User: The target is a response regulator from Chloroflexota, and its site mixes positively charged side chains with nonpolar patches and exposed loop backbone. How can a minibinder satisfy all three?

Target: MMQAPKVLIIDDSTTACLYMAQALEKVGYQVITATDGREGMAKIFQEQPHCLILDVLLPGMNGFALCRQLRAQDSLRNLPIIMVSTKNTHADQAWGLRQGANRYLPKPFTEEVLVHTVEEVLPGYMPRHR

Starting binder: LEELLKSGENAYNITLEEFRRKYLSRPDVSIIEFLEAGDLVYYLLESDGNYYAVGFYKGLLNQVERYTEKEAEEYLEYIKALEKEKEER

Predicted structure:
């Protein structure tokens, strides 16, 4: 039996992590969280998630820099990365995509938009229906 | 500026004030571009033929990256686009 895809959320806001985790767990994803870039990096290698949700405004290394660092590693070149952020100018969105993010999702967003965005980057997985 | 890169995670406790005092005062460091946008501060710097992106969020270092010349050009375009969008509201 195929295991549900694992999504790692890197966001320094515990409230944001809970909101996103609850939304994704509701539709069948496995979710793990990290609250800074160092913890996030460790969990990427330890847990090997199928998708990363990455906040831009993190303590220490910001999300743009982290994304660039991840894409420099051959083993992570194809990891789906969704950036989330209150930094939502057109320039910010373009810059995030240039660093290698697959999607850029401006905060605030609904649970529906979050789930849809994850579905778009995870080919072959269909959330469990009743 | 290479000292900041070598420090890694430990460098992220450096304040904007400390950075200006210790690093921007050096004669080998040139500011290519600077932007302050709310809680964010962006620097694009040149030192000894290398390019560096150094950024701060709420007065604390949150970015230290060495860029190629091409990456520095792209980053400069990003900073200028941020400034333009800020002005347009």
């Amino acid at each position: 039996m195929m295991q549900a895809p694992k999504v790692l959320i890197i966001d320094d806001s515990t409230t944001a992590c809970l909101y996103m985790a609850q939304a994704l767990e509701k539709v069948g994803y496995q979710v793990i969280t990290a609250t800074d870039g160092r913890e996030g990096m460790a969990k990427i290698f330890q847990e090997q998630p199928h998708c990363l949700i990455l906040d831009v405004l993190l303590p220490g290394m910001n999300g743009f820099a982290l994304c660039r660092q991840l894409r420099a590693q051959d083993s992570l070149r194809n990891l789906p990365i969704i950036m989330v952020s209150t930094k939502n100018t057109h320039a910010d969105q373009a810059w995030g995509l240039r660093q290698g993010a697959n999607r850029y999702l401006p905060k605030p967003f609904t649970e529906e938009v979050l789930v849809h965005t994850v579905e778009e980057v995870l080919p072959g997985y269909m959330p469990r229906h009743r | 500026l290479e000292e900041l890169l070598k420090s890694g995670e430990n460098a992220y406790n450096i304040t904007l004030e400390e950075f200006r005092r210790k690093y921007l005062s050096r004669p080998d460091v040139s500011i290519i571009e600077f932007l302050e946008a709310g809680d964010l501060v962006y620097y694009l710097l040149e030192s000894d033929g290398n390019y560096y992106a150094v950024g701060f969020y709420k007065g604390l270092l949150n970015q230290v990256e060495r860029y190629t010349e091409k990456e520095a050009e792209e980053y400069l375009e990003y900073i200028k686009a941020l400034e333009k969008e800020k002005e347009e509201r």

Reply: The starting binder sets glutamates against the target's Arg38, Arg68 and Arg98, tyrosines against its Trp95, and a strand against its loop at Asn62. All structures and binding effects here are computed, and none has been tested experimentally. Each variant is compared with its parent, the best design so far.

User: Is changing tyrosine 12 to phenylalanine, asparagine 62 to threonine and tyrosine 75 to phenylalanine harmful or helpful?

Reply: Very harmful, by prediction. The original residues touch the target's Gly60, Met61, Asn62 and Trp95. The variant has no reliable bound arrangement, so contacts cannot identify the cause.

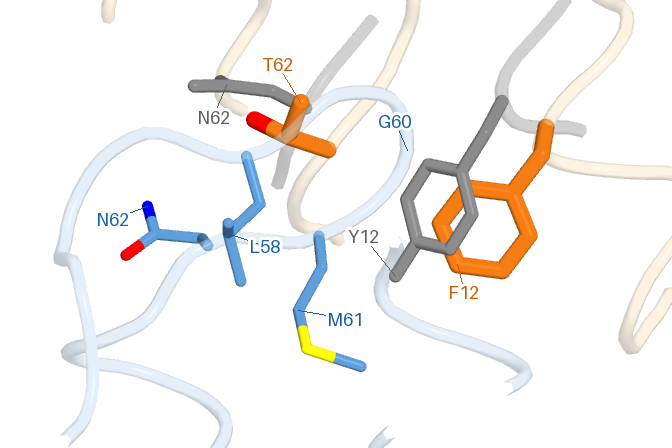
Asparagine 62 to threonine and tyrosine 12 to phenylalanine (old side chains gray, new orange) near target Gly60, Met61 and Asn62 (blue). Here and below, any dashes link polar atoms that lie close in one sampled model; the text goes by what most predictions agree on, which may be fewer bonds.

User: Is binding lower or higher after glutamate 9 to lysine, tyrosine 67 to tryptophan and tyrosine 75 to aspartate?

Reply: Predicted to be much lower, with no convincing complex. Plausibly, lysine repels target Arg38, formerly a salt-bridge partner, and aspartate cannot replace a ring against target Trp95.

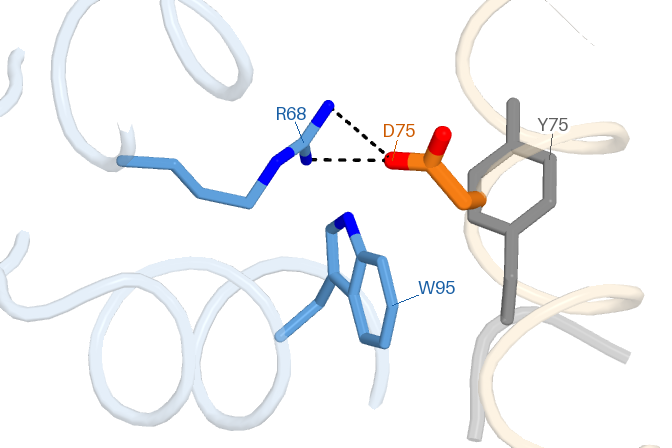
Tyrosine 75 to aspartate, with target Arg68 and Trp95.

User: True or false: binding weakens with tyrosine 12 to phenylalanine, leucine 40 to histidine, tyrosine 57 to histidine and glutamate 74 to aspartate.

Reply: False; predicted binding improves, and this becomes the parent. Phe12 still rests on target Gly60 and Met61, suggesting the hydroxyl is dispensable. His40 keeps target Lys87 but leaves target Leu57, which His57 still touches. Asp74 retains the salt bridge to target Arg98 and adds packing against it. No substitution can be credited alone.

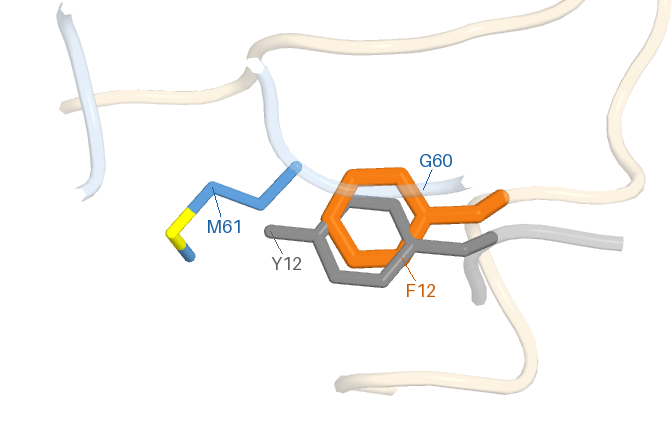
Tyrosine 12 to phenylalanine, with target Gly60 and Met61.

User: Is the variant with glutamate 9 to valine, histidine 57 to leucine, tyrosine 67 to glutamine and leucine 82 to glycine a gain or a loss?

Reply: Seemingly a large loss, as the model cannot place it reliably. Valine cannot form a salt bridge with target Arg38, while glycine removes the side chain touching target Ala91 and may loosen the binder's helix.

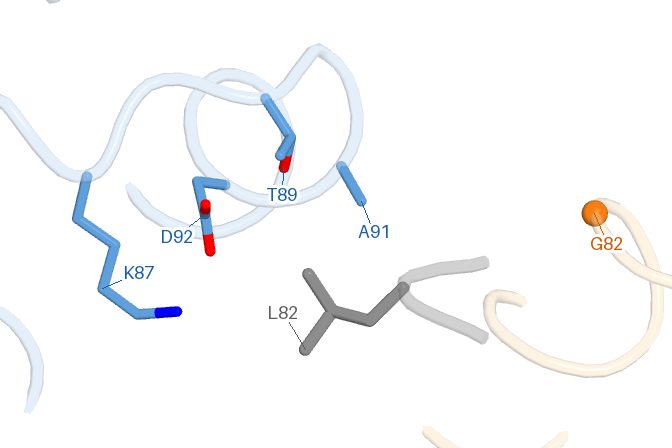
Leucine 82 to glycine, overlaid on the parent's pose near target Ala91.

User: Does changing aspartate 74 to glutamate, tyrosine 78 to histidine and arginine 89 to lysine help or harm?

Reply: It harms predicted binding. Glu74 touches target Arg98 without the salt bridge. His78 stays against target Ala91 and Trp95 but loses the hydrogen bond to target Asp92, perhaps through shorter reach. Binder position 89 makes no lasting contact either way.

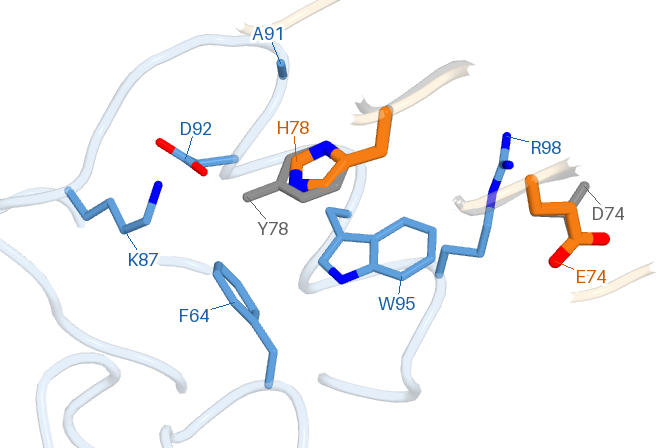
Tyrosine 78 to histidine and aspartate 74 to glutamate, with target Asp92, Trp95 and Arg98.

User: Does binding rise or fall with glutamate 9 to glutamine, histidine 57 to isoleucine, asparagine 62 to proline and alanine 81 to arginine?

Reply: It is expected to fall sharply, and no dependable complex emerges. The parent's Asn62 pairs backbone to backbone with the target's Asn62. Proline lacks an amide hydrogen and may disrupt that pairing.

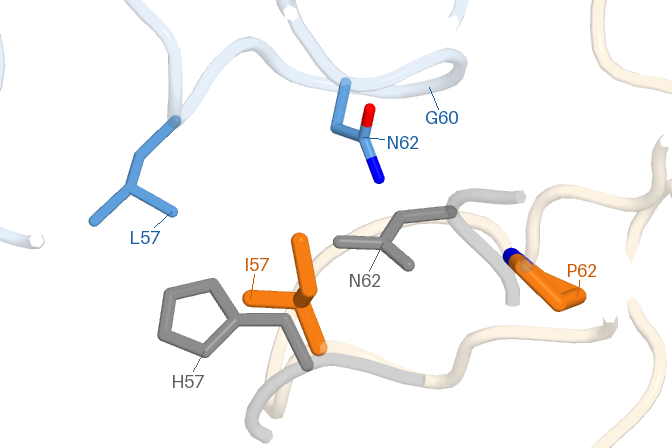
Asparagine 62 to proline and histidine 57 to isoleucine, overlaid on the parent's pose near target Leu57 and Asn62.

User: True or false: histidine 40 to glutamate, histidine 57 to isoleucine and leucine 82 to tyrosine weaken binding.

Reply: True, as modelled. Glu40 gains a salt bridge to target Lys87, but binder Tyr42 loses its hydrogen bond there. Ile57 keeps target Leu57, and Tyr82 trades target Ala91 for Thr89 and Asp92. Binder Phe12 and Asn62 also lose contacts, so scattered losses may outweigh the new bridge.

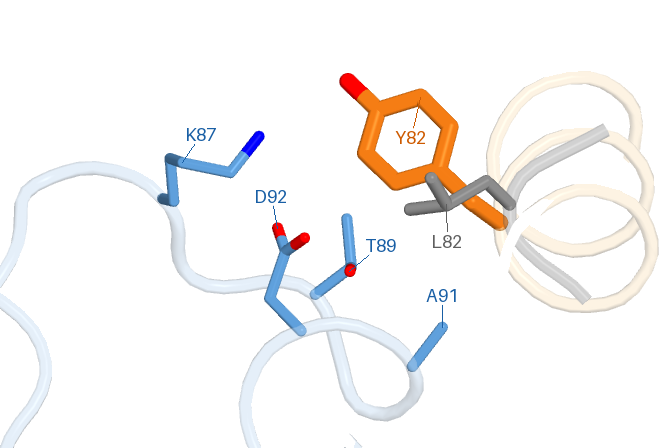
Leucine 82 to tyrosine, with target Thr89, Ala91 and Asp92.

User: Gain or loss: glutamate 9 to aspartate, histidine 40 to aspartate, aspartate 74 to leucine and leucine 82 to serine?

Reply: A predicted loss. Asp9 keeps the bridge to target Arg38, but Asp40 only grazes target Lys87, and Leu74 cannot pair with the charge of target Arg98. New hydrogen bonds from Ser82 to target Thr89 and Asp92 apparently do not compensate.

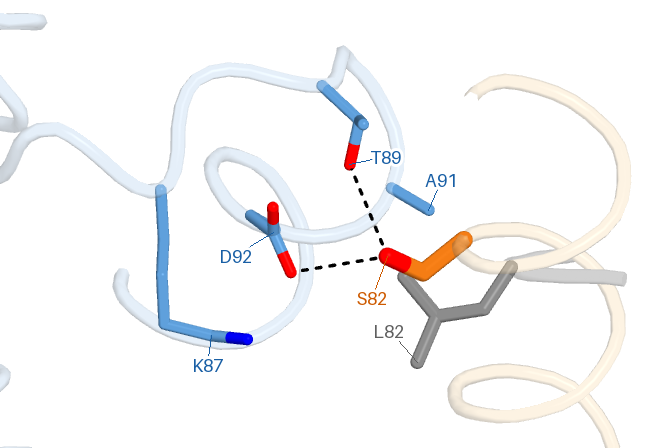
Leucine 82 to serine, with target Thr89, Ala91 and Asp92.

User: Are glutamate 9 to arginine, phenylalanine 12 to arginine, tyrosine 67 to tryptophan and glutamate 71 to arginine harmful or helpful together?

Reply: Very harmful in the model, which finds no trustworthy placement. The parent's glutamates pair with target Arg38 and Arg68, so reversing their charges probably turns attraction into repulsion.

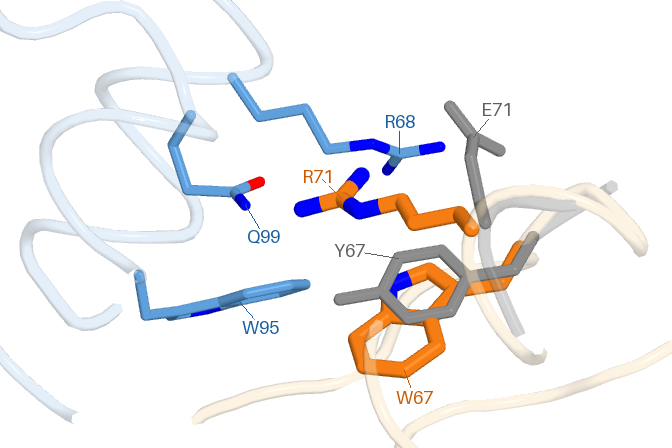
Glutamate 71 to arginine and tyrosine 67 to tryptophan, overlaid on the parent's pose near target Arg68 and Trp95.

User: Is binding lower or higher after glutamate 9 to tyrosine, asparagine 62 to glutamine, arginine 66 to lysine and glutamate 85 to leucine?

Reply: Lower, by prediction. Tyr9 gains contacts but forfeits the bridge to target Arg38. Gln62 and Lys66 preserve backbone bonds to target Asn62 and Arg68. Leu85 loses the hydrogen bonds to the backbone of target His90 and Ala91, a helix end that likely suits a carboxylate.

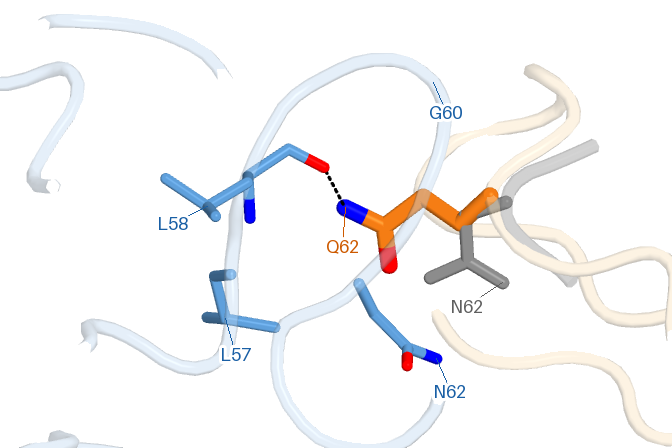
Asparagine 62 to glutamine, with target Leu58 and Asn62.

User: True or false: binding drops with asparagine 10 to serine, phenylalanine 34 to serine, asparagine 62 to threonine and lysine 70 to glutamate.

Reply: True, it is expected to drop. Thr62 keeps only the backbone pairing with target Asn62, and binder Phe12 loses target Met61. These losses may matter more than removing lysine's charge near target Arg98. Binder positions 10 and 34 lack stable target contacts, though they could affect the fold.

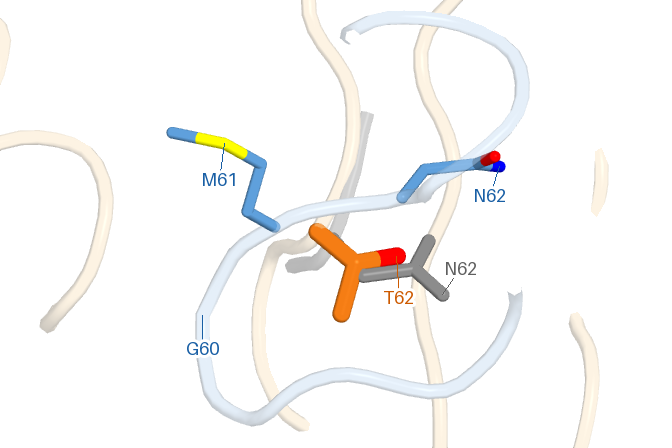
Asparagine 62 to threonine, with target Gly60, Met61 and Asn62.

User: Do tyrosine 42 to histidine, glutamate 65 to tryptophan, lysine 70 to glutamate and tyrosine 78 to alanine bring a gain or a loss?

Reply: A large computed loss, leaving the binder's placement uncertain. The variant removes side chains that bond to target Lys87, Arg68 and Asp92, including a ring against target Trp95. Any of these could matter.

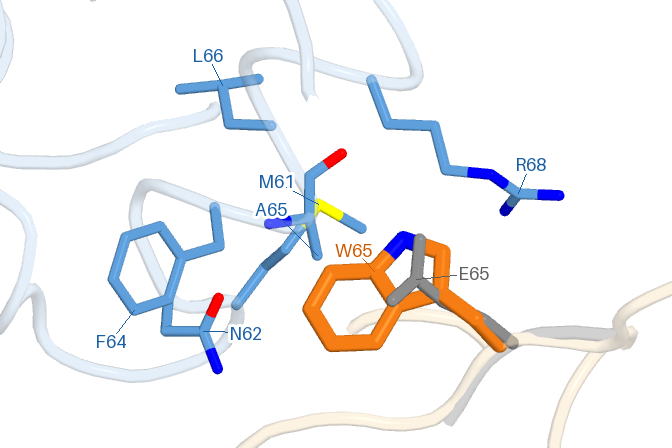
Glutamate 65 to tryptophan, overlaid on the parent's pose near target Ala65 and Arg68.

User: Is changing glycine 55 to isoleucine, lysine 70 to aspartate and tyrosine 75 to phenylalanine harmful or helpful?

Reply: Neither; it is predicted to be roughly neutral, so the parent stays. Phe75 still lies against target Trp95, suggesting the ring suffices. Ile55 brushes target Asn62, and binder Asn62 gains hydrogen bonds to that loop. Lost packing on target Leu57 and Arg98 may offset them.

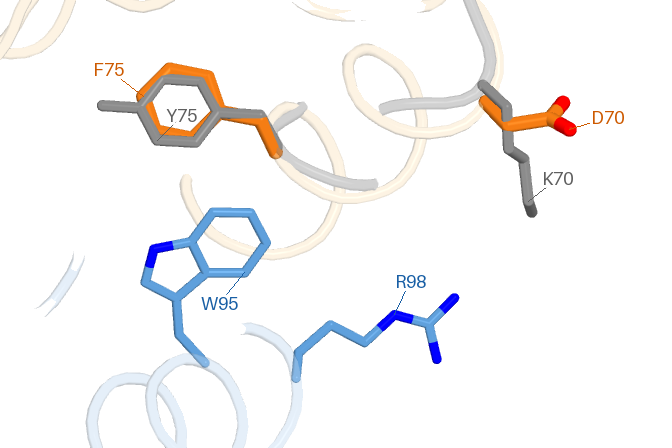
Tyrosine 75 to phenylalanine and lysine 70 to aspartate, with target Trp95 and Arg98.

User: Is binding lower or higher with glutamate 9 to serine, asparagine 62 to aspartate and leucine 82 to threonine?

Reply: Lower, as computed. Asp62 keeps its contacts with target Asn62 and adds a hydrogen bond. However, Ser9 loses the bridge to target Arg38, and Thr82 only skims target Ala91 and its neighbors, so these smaller side chains may be responsible.

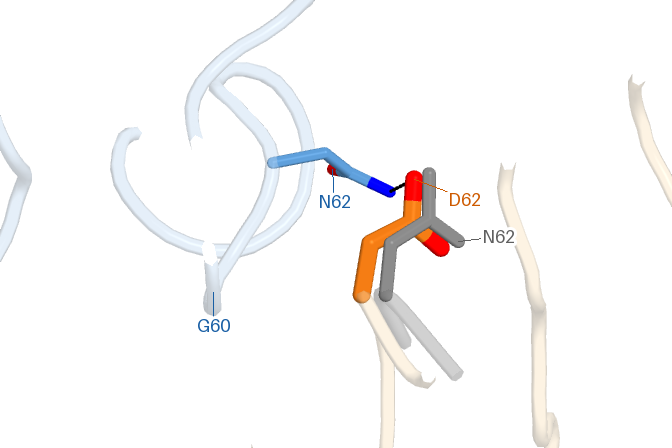
Asparagine 62 to aspartate, with target Gly60 and Asn62.

User: True or false: lysine 70 to glutamate, tyrosine 75 to histidine and glutamate 85 to methionine weaken binding.

Reply: True, and greatly, in a prediction that yields no credible complex. Histidine may cover target Trp95 less well, and methionine is a poor replacement for the carboxylate bonding to the backbone of target His90 and Ala91.

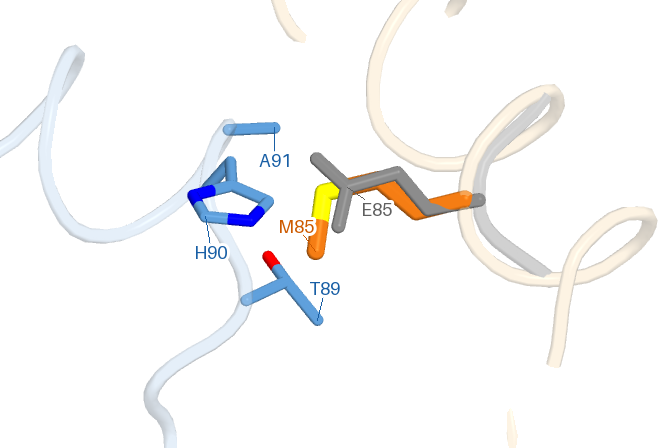
Glutamate 85 to methionine, overlaid on the parent's pose near target Thr89, His90 and Ala91.

User: Gain or loss: alanine 37 to aspartate, glycine 55 to isoleucine and valine 64 to leucine?

Reply: A predicted gain, and this becomes the parent. Binder positions 37 and 64 make no lasting target contact before or after, and Ile55 only brushes target Asn62. Yet binder Asn62 gains hydrogen bonds to target Asn62 and the backbone of target Leu58 and Gly60. Both Ile55 variants show these bonds, so isoleucine may help position the asparagine, though its share of the gain is not isolated.

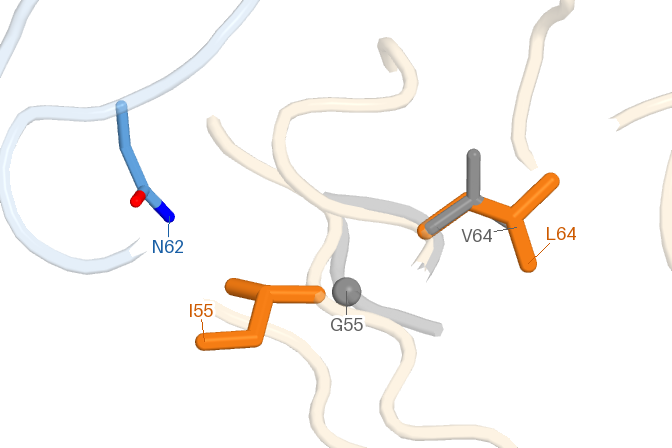
Glycine 55 to isoleucine and valine 64 to leucine, with target Asn62.

User: Do glutamine 63 to aspartate, tyrosine 75 to tryptophan and tyrosine 78 to tryptophan help or harm?

Reply: They greatly harm modelled binding. Asp63 trades a hydrogen bond to target Asn62 for a bridge to target Arg68. Both tryptophans touch target Trp95, and Trp78 still bonds to target Asp92, but binder Asn62 loses part of its network. Bulkier rings may shift the binder, although the contacts hardly explain so large a drop.

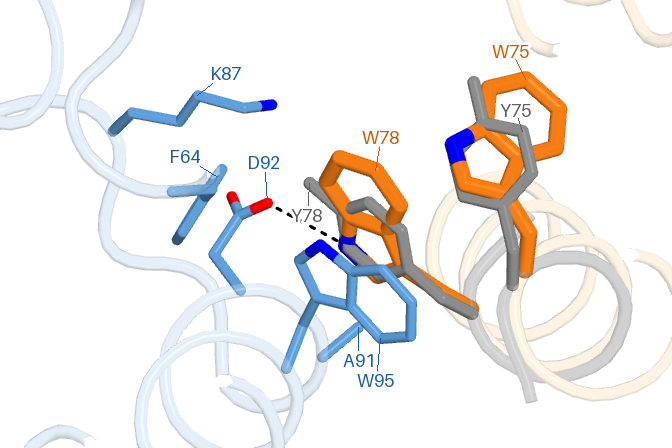
Tyrosines 75 and 78 to tryptophan, with target Phe64, Asp92 and Trp95.

User: Does binding rise or fall after glutamate 9 to methionine, phenylalanine 12 to histidine, tyrosine 75 to leucine and tyrosine 78 to arginine?

Reply: It is predicted to fall steeply, with no reliable docking. Glu9 only grazes target Arg38 in this parent, so likelier causes are removing both rings from target Trp95 or putting a polar ring beside target Met61.

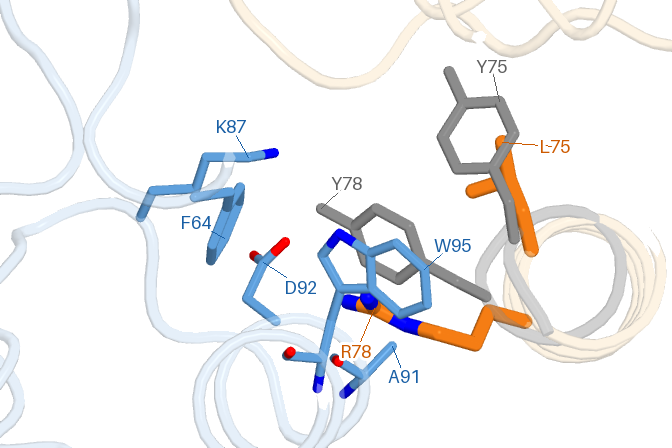
Tyrosine 78 to arginine and tyrosine 75 to leucine, overlaid on the parent's pose near target Asp92 and Trp95.

User: True or false: binding weakens with glutamate 9 to aspartate, histidine 57 to phenylalanine, aspartate 74 to glutamate and leucine 82 to tryptophan.

Reply: True; expected binding is far weaker. Asp9 and Glu74 form bridges to target Arg38 and Arg98, but Phe57 loses target Leu57, and Trp82 moves from target Ala91 to Thr89. Binder His40 and Arg66 lose contacts too, suggesting that charge pairs cannot rescue a disturbed fit.

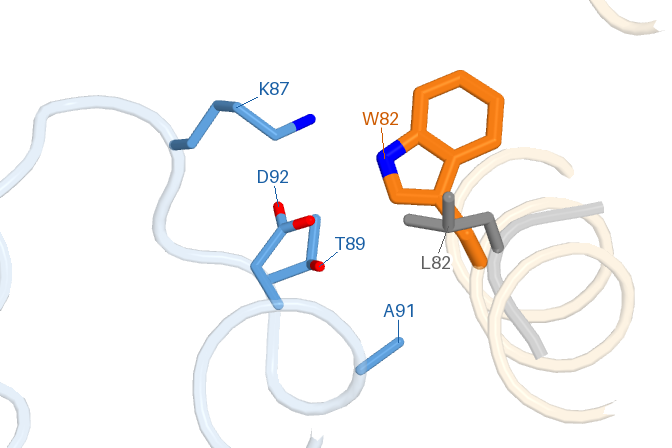
Leucine 82 to tryptophan, with target Thr89 and Ala91.

User: Which design is best overall, and what does this target want?

Reply: The best carries tyrosine 12 to phenylalanine, alanine 37 to aspartate, leucine 40 to histidine, glycine 55 to isoleucine, tyrosine 57 to histidine, valine 64 to leucine and glutamate 74 to aspartate. It is predicted to bind far better than the start, with a confidently modelled interface.

Final binder: LEELLKSGENAFNITLEEFRRKYLSRPDVSIIEFLEDGDHVYYLLESDGNYYAVIFHKGLLNQLERYTEKEAEDYLEYIKALEKEKEER

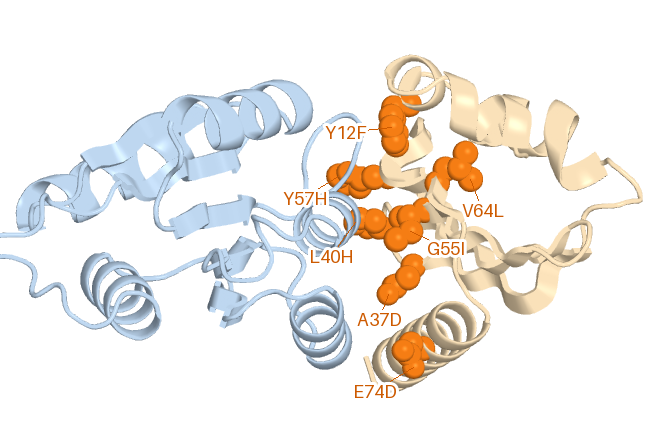
The final complex, with the target pale blue, the binder pale orange and side chains that differ from the start as orange spheres.

Because substitutions come in groups, individual preferences are inferences. At the target's loops, the predictions favor binder Asn62 for its hydrogen-bond network, with Ile55 nearby. They also favor Phe12 against target Gly60 and Met61, His57 against target Leu57, and His40 and Tyr42 at target Lys87.

Along the target's helices, they favor six-membered aromatic rings at binder positions 75 and 78 against target Trp95, with Tyr78 bonding to target Asp92, and a medium-sized nonpolar Leu82 against target Ala91. Acids complete the interface: Glu65 and Glu71 for target Arg68, which binder Tyr67 also covers, Asp74 for target Arg98, and Glu85 for the backbone of target His90 and Ala91.

The predictions disfavor positive charges replacing the acids that face target arginines, proline at binder position 62, paired tryptophans at 75 and 78, and either shrinking or enlarging binder Leu82. A new salt bridge is no assurance of better predicted binding when existing packing and hydrogen bonds are lost.